Client: Which surface does my nanobody cover on its target, a DUF3024 domain-containing protein from Gammaproteobacteria?

The target is MSQYTFPVTPQLNAISEFLSEAHARIQQNFTTINPVVGINQQMRASGIPADVITIDCLTSNRRILIILHDSTPDVARYQFGKRDRDPEKAYREIALNALTADQLYQWMGEYFSE

The starting nanobody is QVQLVESGGGSVQPGGSLRLSCVVSGYGFYIILLGWFRQVPGKGLEWVSGILGDGSSTYYADSVKGRFTISQDNAKNTVYLQMNSLKPEDTAMYYCAAFVLIRSRFRFLDYWGKGTQVTVSS

The predicted pose of the binder on its target:
């Protein structure tokens, strides 16, 4: 069963590969963290040229949300928050080329260990 | 429930301006991204512009860049589309839409207004 309803953008493809690597490293180095990655293309199905990535820690109810918008292909917007409430801070920006497997590993290890 | 109501449409001559409004009401949700779409008779929906729910970033289709501006009021419950230098090809029904997180269901959903007509003709 395909995980994607629409063509995968270069940005989504790159981050998905880095997420797979970072997730594997989290599983090697942490016993209490098993993040769940979701790719949501519902906006794209409605005609909005964007995808959402969620990285959830179900035990702590924490979430990293990443927005990839086609009109700004060199950056990602992200928030650290909880799965069931408004984030406390506005979206932050990171250059797409800085959102590496190492960066994602660091985000997950630090934010989900609290 | 989430409701979106558009207003501000009308008829103008080419080169004219209009300002559309979209009022968002309801409870229990967090807006991820708000946007405007338009539909020309006989064509599919075309995405026009979008704004992140906290107002921190705006996005535009190439066909409207430099002419249209999306903005949000301080209370974050009204989104505007300022349309300048209007052309006949901008004639369409304009819809507001929101991609939201429904907190009680841990789900993303989209909501749509019923649209407001914009007509640009000489």

Consultant: It covers a helical stretch around target Met43, neighbouring strands carrying Leu65 and Arg77, and a charged loop running from Arg83 to Pro87. Numbering is sequential along each chain, with no antibody scheme. The structures are modelled, so every effect on binding is a prediction, not a measurement.

Client: In the binder's CDR2, Asp54 touches target Ala90 and hydrogen-bonds to the Tyr91 backbone, while Leu109 in CDR3 grazes target Gln42. What consequence does Asp54Tyr+Leu109Ile have?

Consultant: Predicted binding becomes weaker, and no reliable pose emerges. Tyrosine may be too bulky to keep that hydrogen bond, but either replacement could be responsible.

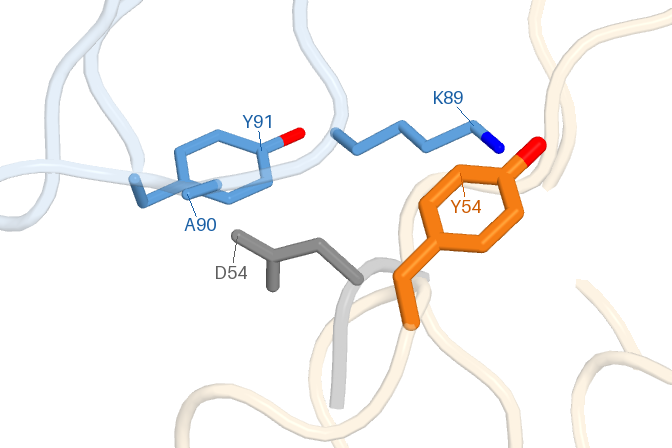
Asp54Tyr beside target Lys89, Ala90 and Tyr91, with the old side chain gray, the new one orange and target residues blue. Throughout, dashed lines are the polar contacts of just the one model drawn; a bond that most other predictions lack is treated as absent in the text.

Client: Tyr59 in CDR2 rests against target His69 and Thr72. Explain briefly how Tyr59Gly changes binding.

Consultant: It sharply erodes predicted binding, leaving the pose uncertain. Glycine removes the whole ring and loosens the backbone, probably depriving this patch of its support.

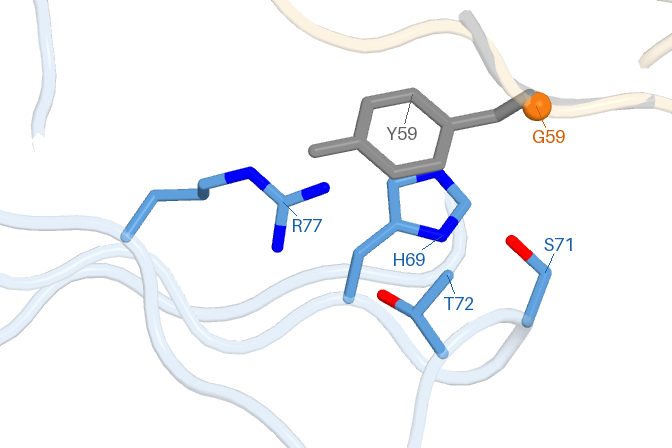
Tyr59Gly laid onto the earlier pose, near target His69, Ser71, Thr72 and Arg77.

Client: Phe106 in CDR3 lies against target Arg83 and Asp84. Does Phe106Tyr improve complementarity?

Consultant: No, predicted binding is essentially unchanged. Tyrosine meets the same residues, and its hydroxyl seems to add nothing. The starting sequence remains the working design.

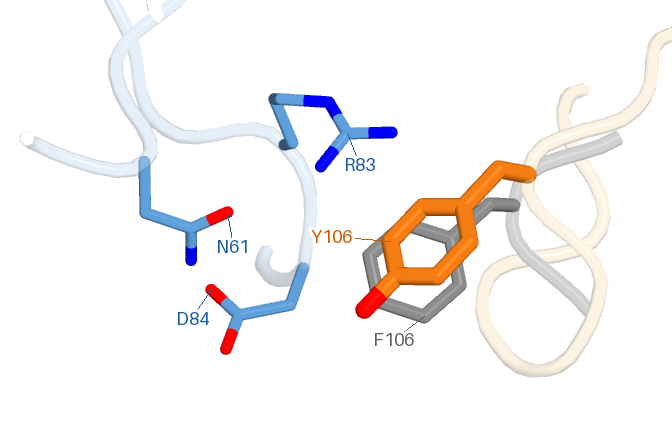
Phe106Tyr with target Asn61, Arg83 and Asp84.

Client: Ser57 in CDR2 hydrogen-bonds to target Arg77. Arg103 in CDR3 touches target Asp84 and Arg85 and forms a salt bridge with Asp86. What follows from Ser57Trp+Arg103Lys?

Consultant: Predicted binding becomes stronger, and this is now the working design. Trp57 lies against target Arg77 and Glu93, while Lys103 keeps the arginine's contacts. Binder Tyr59 gains a hydrogen bond to Arg77, and binder Asp110 loses one to target Gln42. A broad ring suits an arginine's flat, charged end, but neither replacement can take the credit alone.

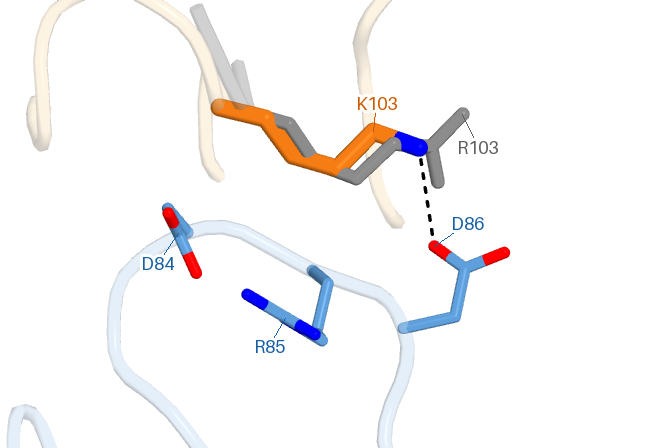
Arg103Lys with target Asp84, Arg85 and Asp86.

Client: Leu101 in CDR3 only brushes target Arg63 and Arg83. How does Leu101Trp change binding?

Consultant: It greatly boosts predicted binding and joins the working design. Tryptophan settles against both arginines and hydrogen-bonds to the Arg83 backbone, probably because it offers a wide aromatic face together with an NH donor. Binder Phe108 also picks up target Asn40, although binder Tyr30 loses its hydrogen bond to target Gln79.

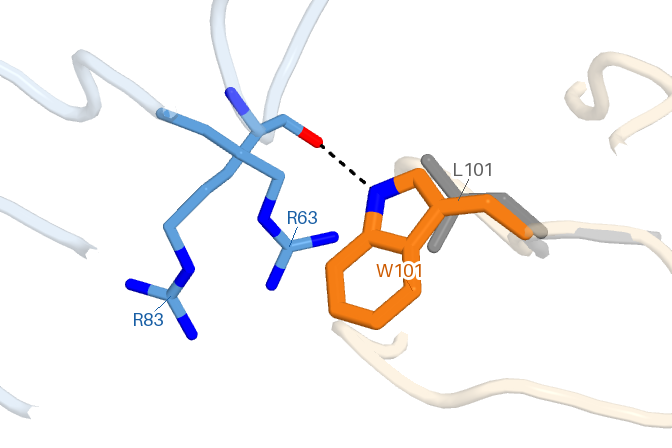
Leu101Trp with target Arg63 and Arg83.

Client: With Trp101 against those arginines, does Trp101Ile improve the fit?

Consultant: No, predicted binding worsens greatly. Isoleucine only skims target Arg63 and Leu65, and its side chain cannot hydrogen-bond. Contacts shift elsewhere too, with binder Trp47 leaving target Ile48 and binder Phe108 leaving Leu65. As with leucine, a greasy side chain alone seems insufficient.

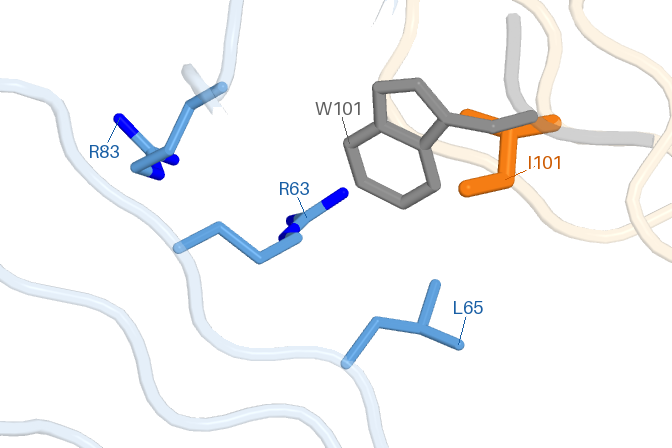
Trp101Ile with target Arg63, Leu65 and Arg83.

Client: Phe108 in CDR3 covers target Asn40, Thr54 and Leu65, and its backbone hydrogen-bonds to Gln42. What consequence does Phe108Leu have?

Consultant: Binding is expected to weaken. Leucine keeps Asn40 and the backbone bond but loses Thr54 and Leu65, suggesting that it is too small to span these strands.

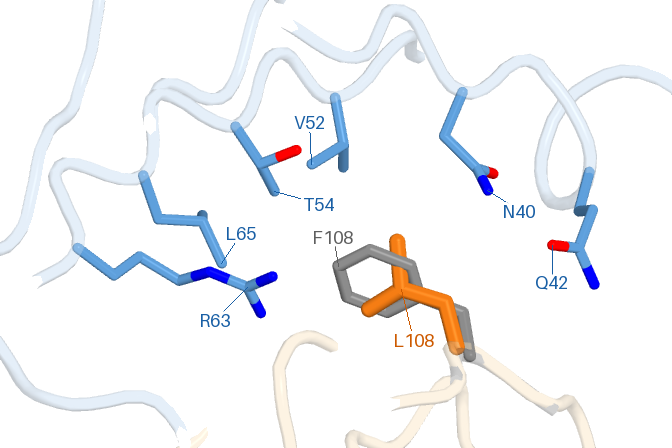
Phe108Leu among target Asn40, Gln42, Val52, Thr54, Arg63 and Leu65.

Client: Tyr30 in CDR1 touches target Pro87, and Lys103 pairs with target Asp86. Explain the effect of Tyr30Ile+Lys103Asn.

Consultant: It severely erodes predicted binding. Ile30 meets target Arg85 and Asp86 instead, while Asn103 touches Arg83 and Asp84 with no salt bridge. Binder Phe106 loses target Asp84, and binder Phe108 loses Leu65. Removing the positive charge plausibly hurts, but its effect cannot be separated from losing the ring.

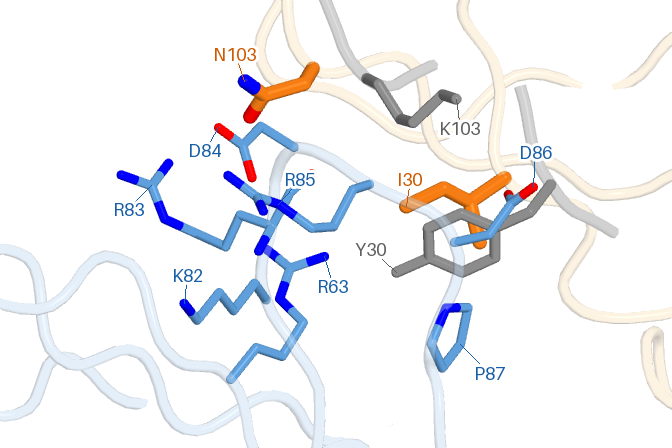
Tyr30Ile+Lys103Asn with target Arg63 and the stretch from Lys82 to Pro87.

Client: Back at Phe108, over target Asn40, Thr54 and Leu65, does Phe108Asp improve complementarity?

Consultant: No, predicted binding is far worse, and the nanobody finds no dependable placement. Aspartate is short, and burying its charge beside Leu65 is likely to be costly.

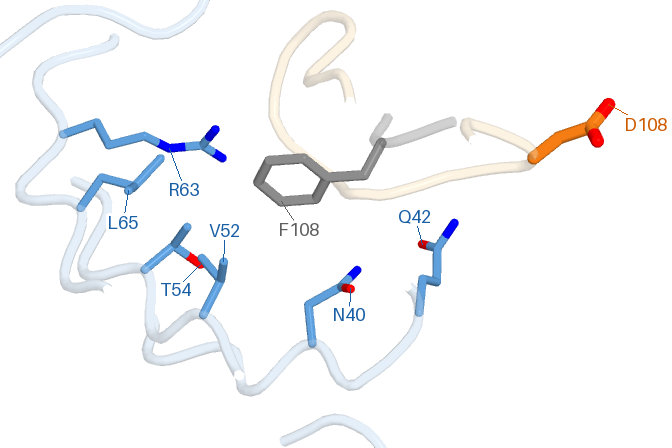
Phe108Asp laid onto the earlier pose, near target Asn40, Gln42, Thr54 and Leu65.

Client: What consequence does Phe108Gly have at that same site?

Consultant: Predicted binding becomes much weaker, again without a trustworthy pose. Glycine could still offer the backbone bond, so the series points to nonpolar bulk as the need: leucine supplies some, glycine none.

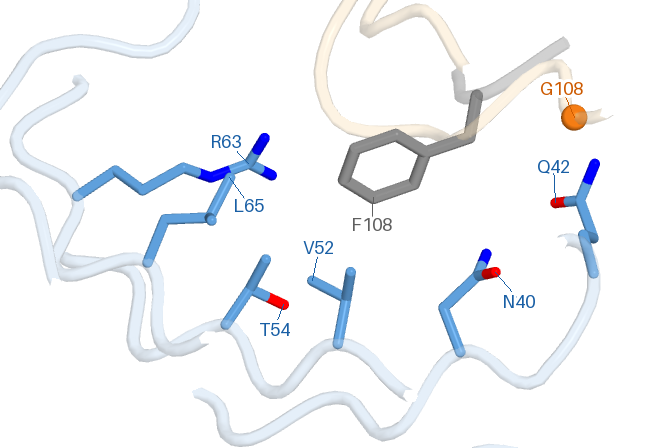
Phe108Gly laid onto the earlier pose, near target Asn40, Gln42, Thr54 and Leu65.

Client: Phe99 in CDR3 sits against Gln42 and Met43 of the target helix. How does Phe99Asn change binding?

Consultant: It erodes predicted binding. Asparagine keeps Met43 but loses Gln42, which binder Asp110 now touches. A small polar amide is probably a poorer partner for methionine than an aromatic ring is.

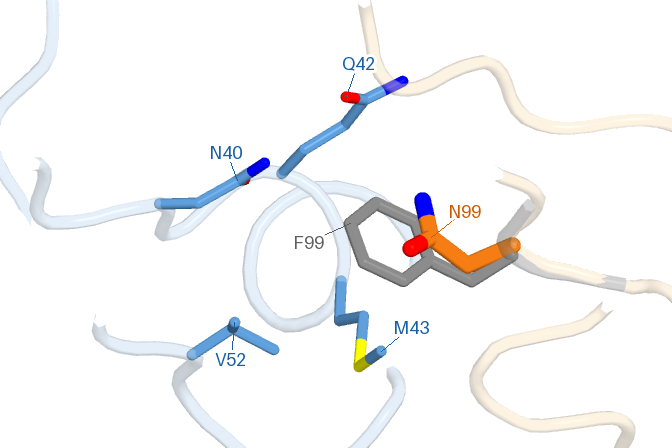
Phe99Asn with target Asn40, Gln42, Met43 and Val52.

Client: Leu33 in CDR1 contacts target Met43 and Ile48. Does Leu33Tyr improve complementarity?

Consultant: Yes, predicted binding improves, and the working design takes on Tyr33. It retains both neighbours and reaches target His69 with a hydrogen bond. The ring appears to satisfy the nonpolar patch while delivering a hydroxyl to its polar edge.

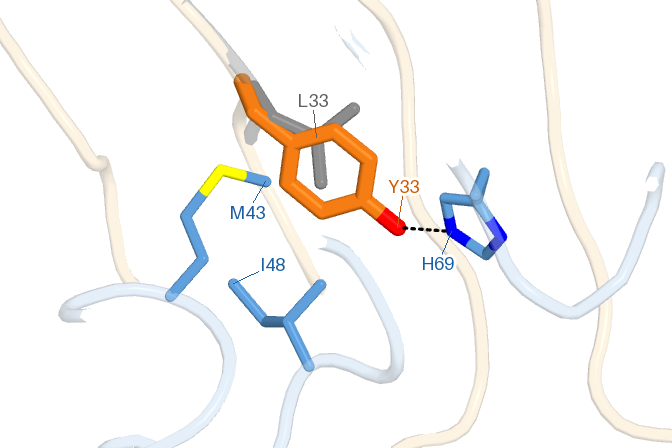
Leu33Tyr with target Met43, Ile48 and His69.

Client: Lys103 bridges to target Asp86, and Phe106 lies along target Arg83 and Asp84. What does Lys103Arg+Phe106Val do?

Consultant: Predicted binding becomes weaker. Arginine preserves the salt bridge and neighbouring contacts, whereas valine hardly reaches Arg83. Binder Phe108 also trades target Asn40 for Arg63. The lost ring is the likelier cause, though this design cannot isolate it.

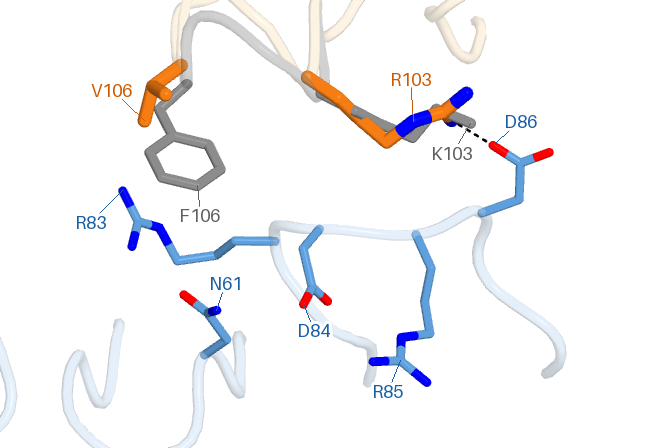
Lys103Arg+Phe106Val with target Asn61, Arg83, Asp84, Arg85 and Asp86.

Client: Trp101 touches target Arg63 and Arg83 and bonds to the latter's backbone. Explain what Trp101Tyr does.

Consultant: It erodes predicted binding. Tyrosine keeps both arginines and the hydrogen bond, while binder Phe108 loses target Asn40. The local contacts don't explain the drop, though tryptophan's larger face may matter.

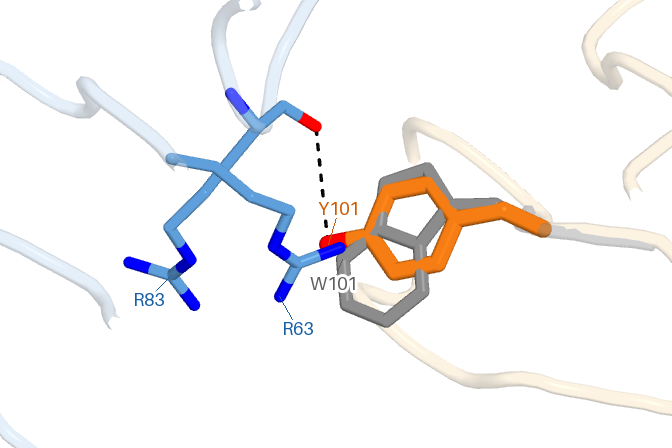
Trp101Tyr with target Arg63 and Arg83.

Client: Leu109 makes only glancing contact with target Gln42. Does Leu109Tyr improve the fit?

Consultant: No, predicted binding stays about the same, so Leu109 is kept. Tyrosine is just as marginal against Gln42, suggesting that extra bulk here has little to engage.

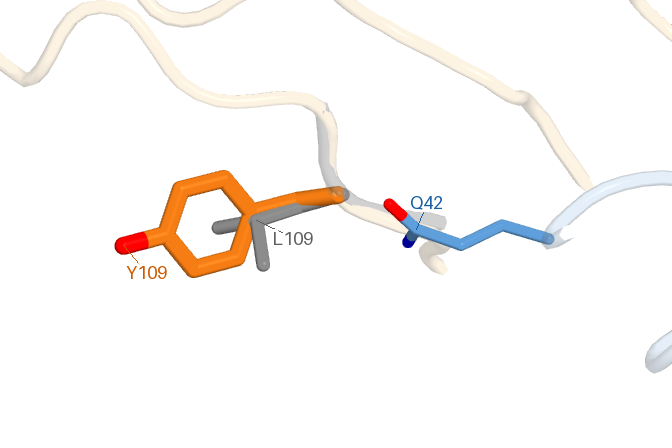
Leu109Tyr beside target Gln42.

Client: Tyr59 now touches target His69 and Thr72 and hydrogen-bonds to Arg77. What consequence does Tyr59Leu have?

Consultant: Predicted binding becomes far weaker. Leucine retains only His69, and new contacts from binder Trp57 to target Thr72 and Val75 do not compensate. Together with the glycine result, this suggests a need for tyrosine's reach, and perhaps its hydroxyl.

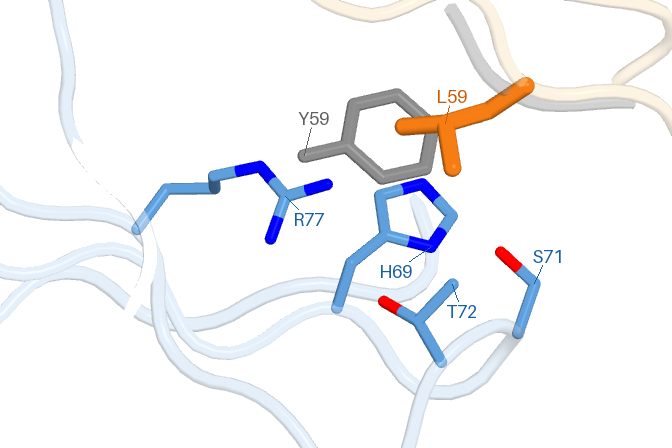
Tyr59Leu with target His69, Ser71, Thr72 and Arg77.

Client: Ser56 in CDR2 lightly brushes target Tyr91. How does Ser56Pro change binding?

Consultant: It erodes predicted binding. Proline makes no lasting target contact, and binder Asp54 loses its hold on Tyr91, hydrogen bond included. Binder Trp57 bonds to that backbone instead, and binder Leu52 gains target Ile67. Proline's rigid backbone may distort the CDR2 turn.

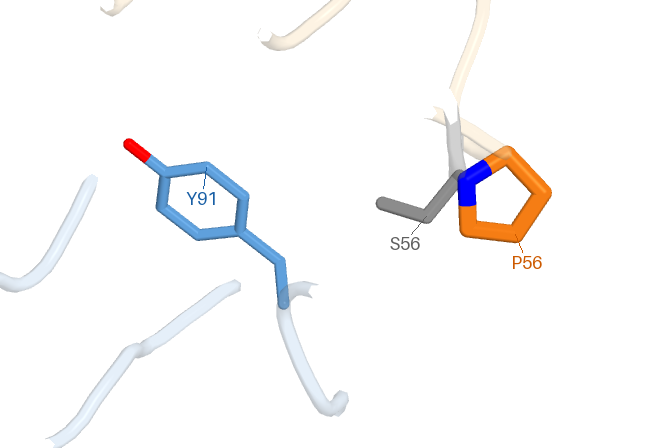
Ser56Pro beside target Tyr91.

Client: At that same serine beside target Tyr91, does Ser56Leu improve complementarity?

Consultant: No, predicted binding is about unchanged, so Ser56 stays. Leucine just grazes target Ala90. Binder Leu52 and Trp57 make the same gains as with proline, but Asp54 keeps Tyr91 and adds Ala90. That suggests proline's cost comes from disturbing Asp54.

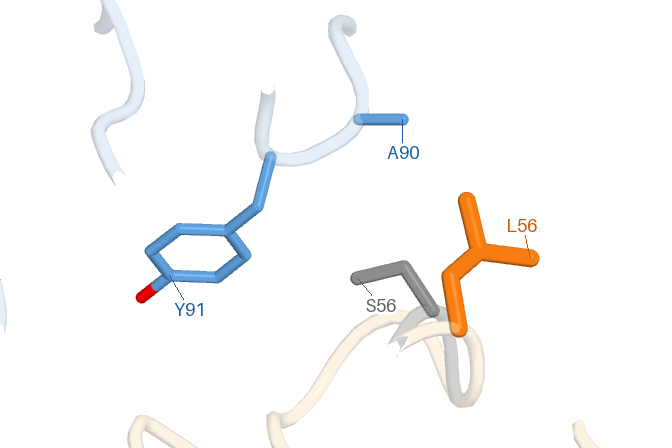
Ser56Leu with target Ala90 and Tyr91.

Client: Which design is best overall?

Consultant: The one carrying Leu33Tyr+Ser57Trp+Leu101Trp+Arg103Lys. It is predicted to bind far better than the start, with a confidently modelled interface.

Its sequence is QVQLVESGGGSVQPGGSLRLSCVVSGYGFYIIYLGWFRQVPGKGLEWVSGILGDGSWTYYADSVKGRFTISQDNAKNTVYLQMNSLKPEDTAMYYCAAFVWIKSRFRFLDYWGKGTQVTVSS

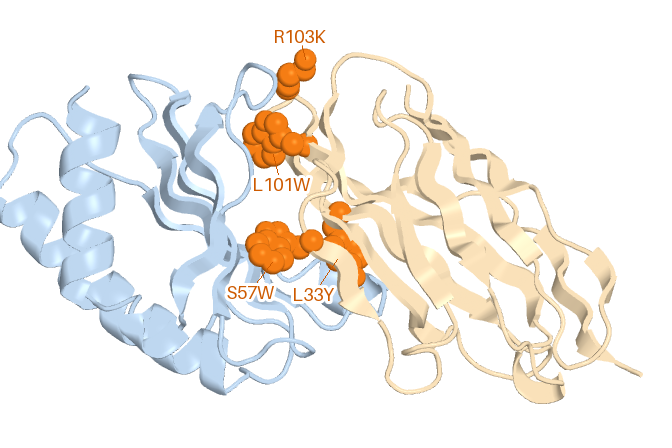
The final complex, with the target pale blue, the binder pale orange and side chains that differ from the start as orange spheres.

Client: So what does this target want from a binder?

Consultant: The predictions favor large aromatic side chains, especially where they can also hydrogen-bond. That means binder Trp101 against target Arg63 and Arg83, Tyr59 across target His69, Thr72 and Arg77, and Tyr33 linking target Met43 and Ile48 to His69. They also favor binder Phe108 over target Thr54 and Leu65, and Phe99 against the target helix.

Evidence from paired replacements is less certain, but supports binder Trp57 beside target Arg77, Asp54 at the target's Tyr91 backbone, Tyr30 against target Pro87, and a positive charge at 103 facing target Asp86. Binder position 106 accepts phenylalanine or tyrosine, while added bulk at 56 or 109 brings no predicted gain.

The predictions argue against shrinking the aromatic anchors at binder positions 59, 99, 101 and 108, putting aspartate at 108, or placing proline at 56.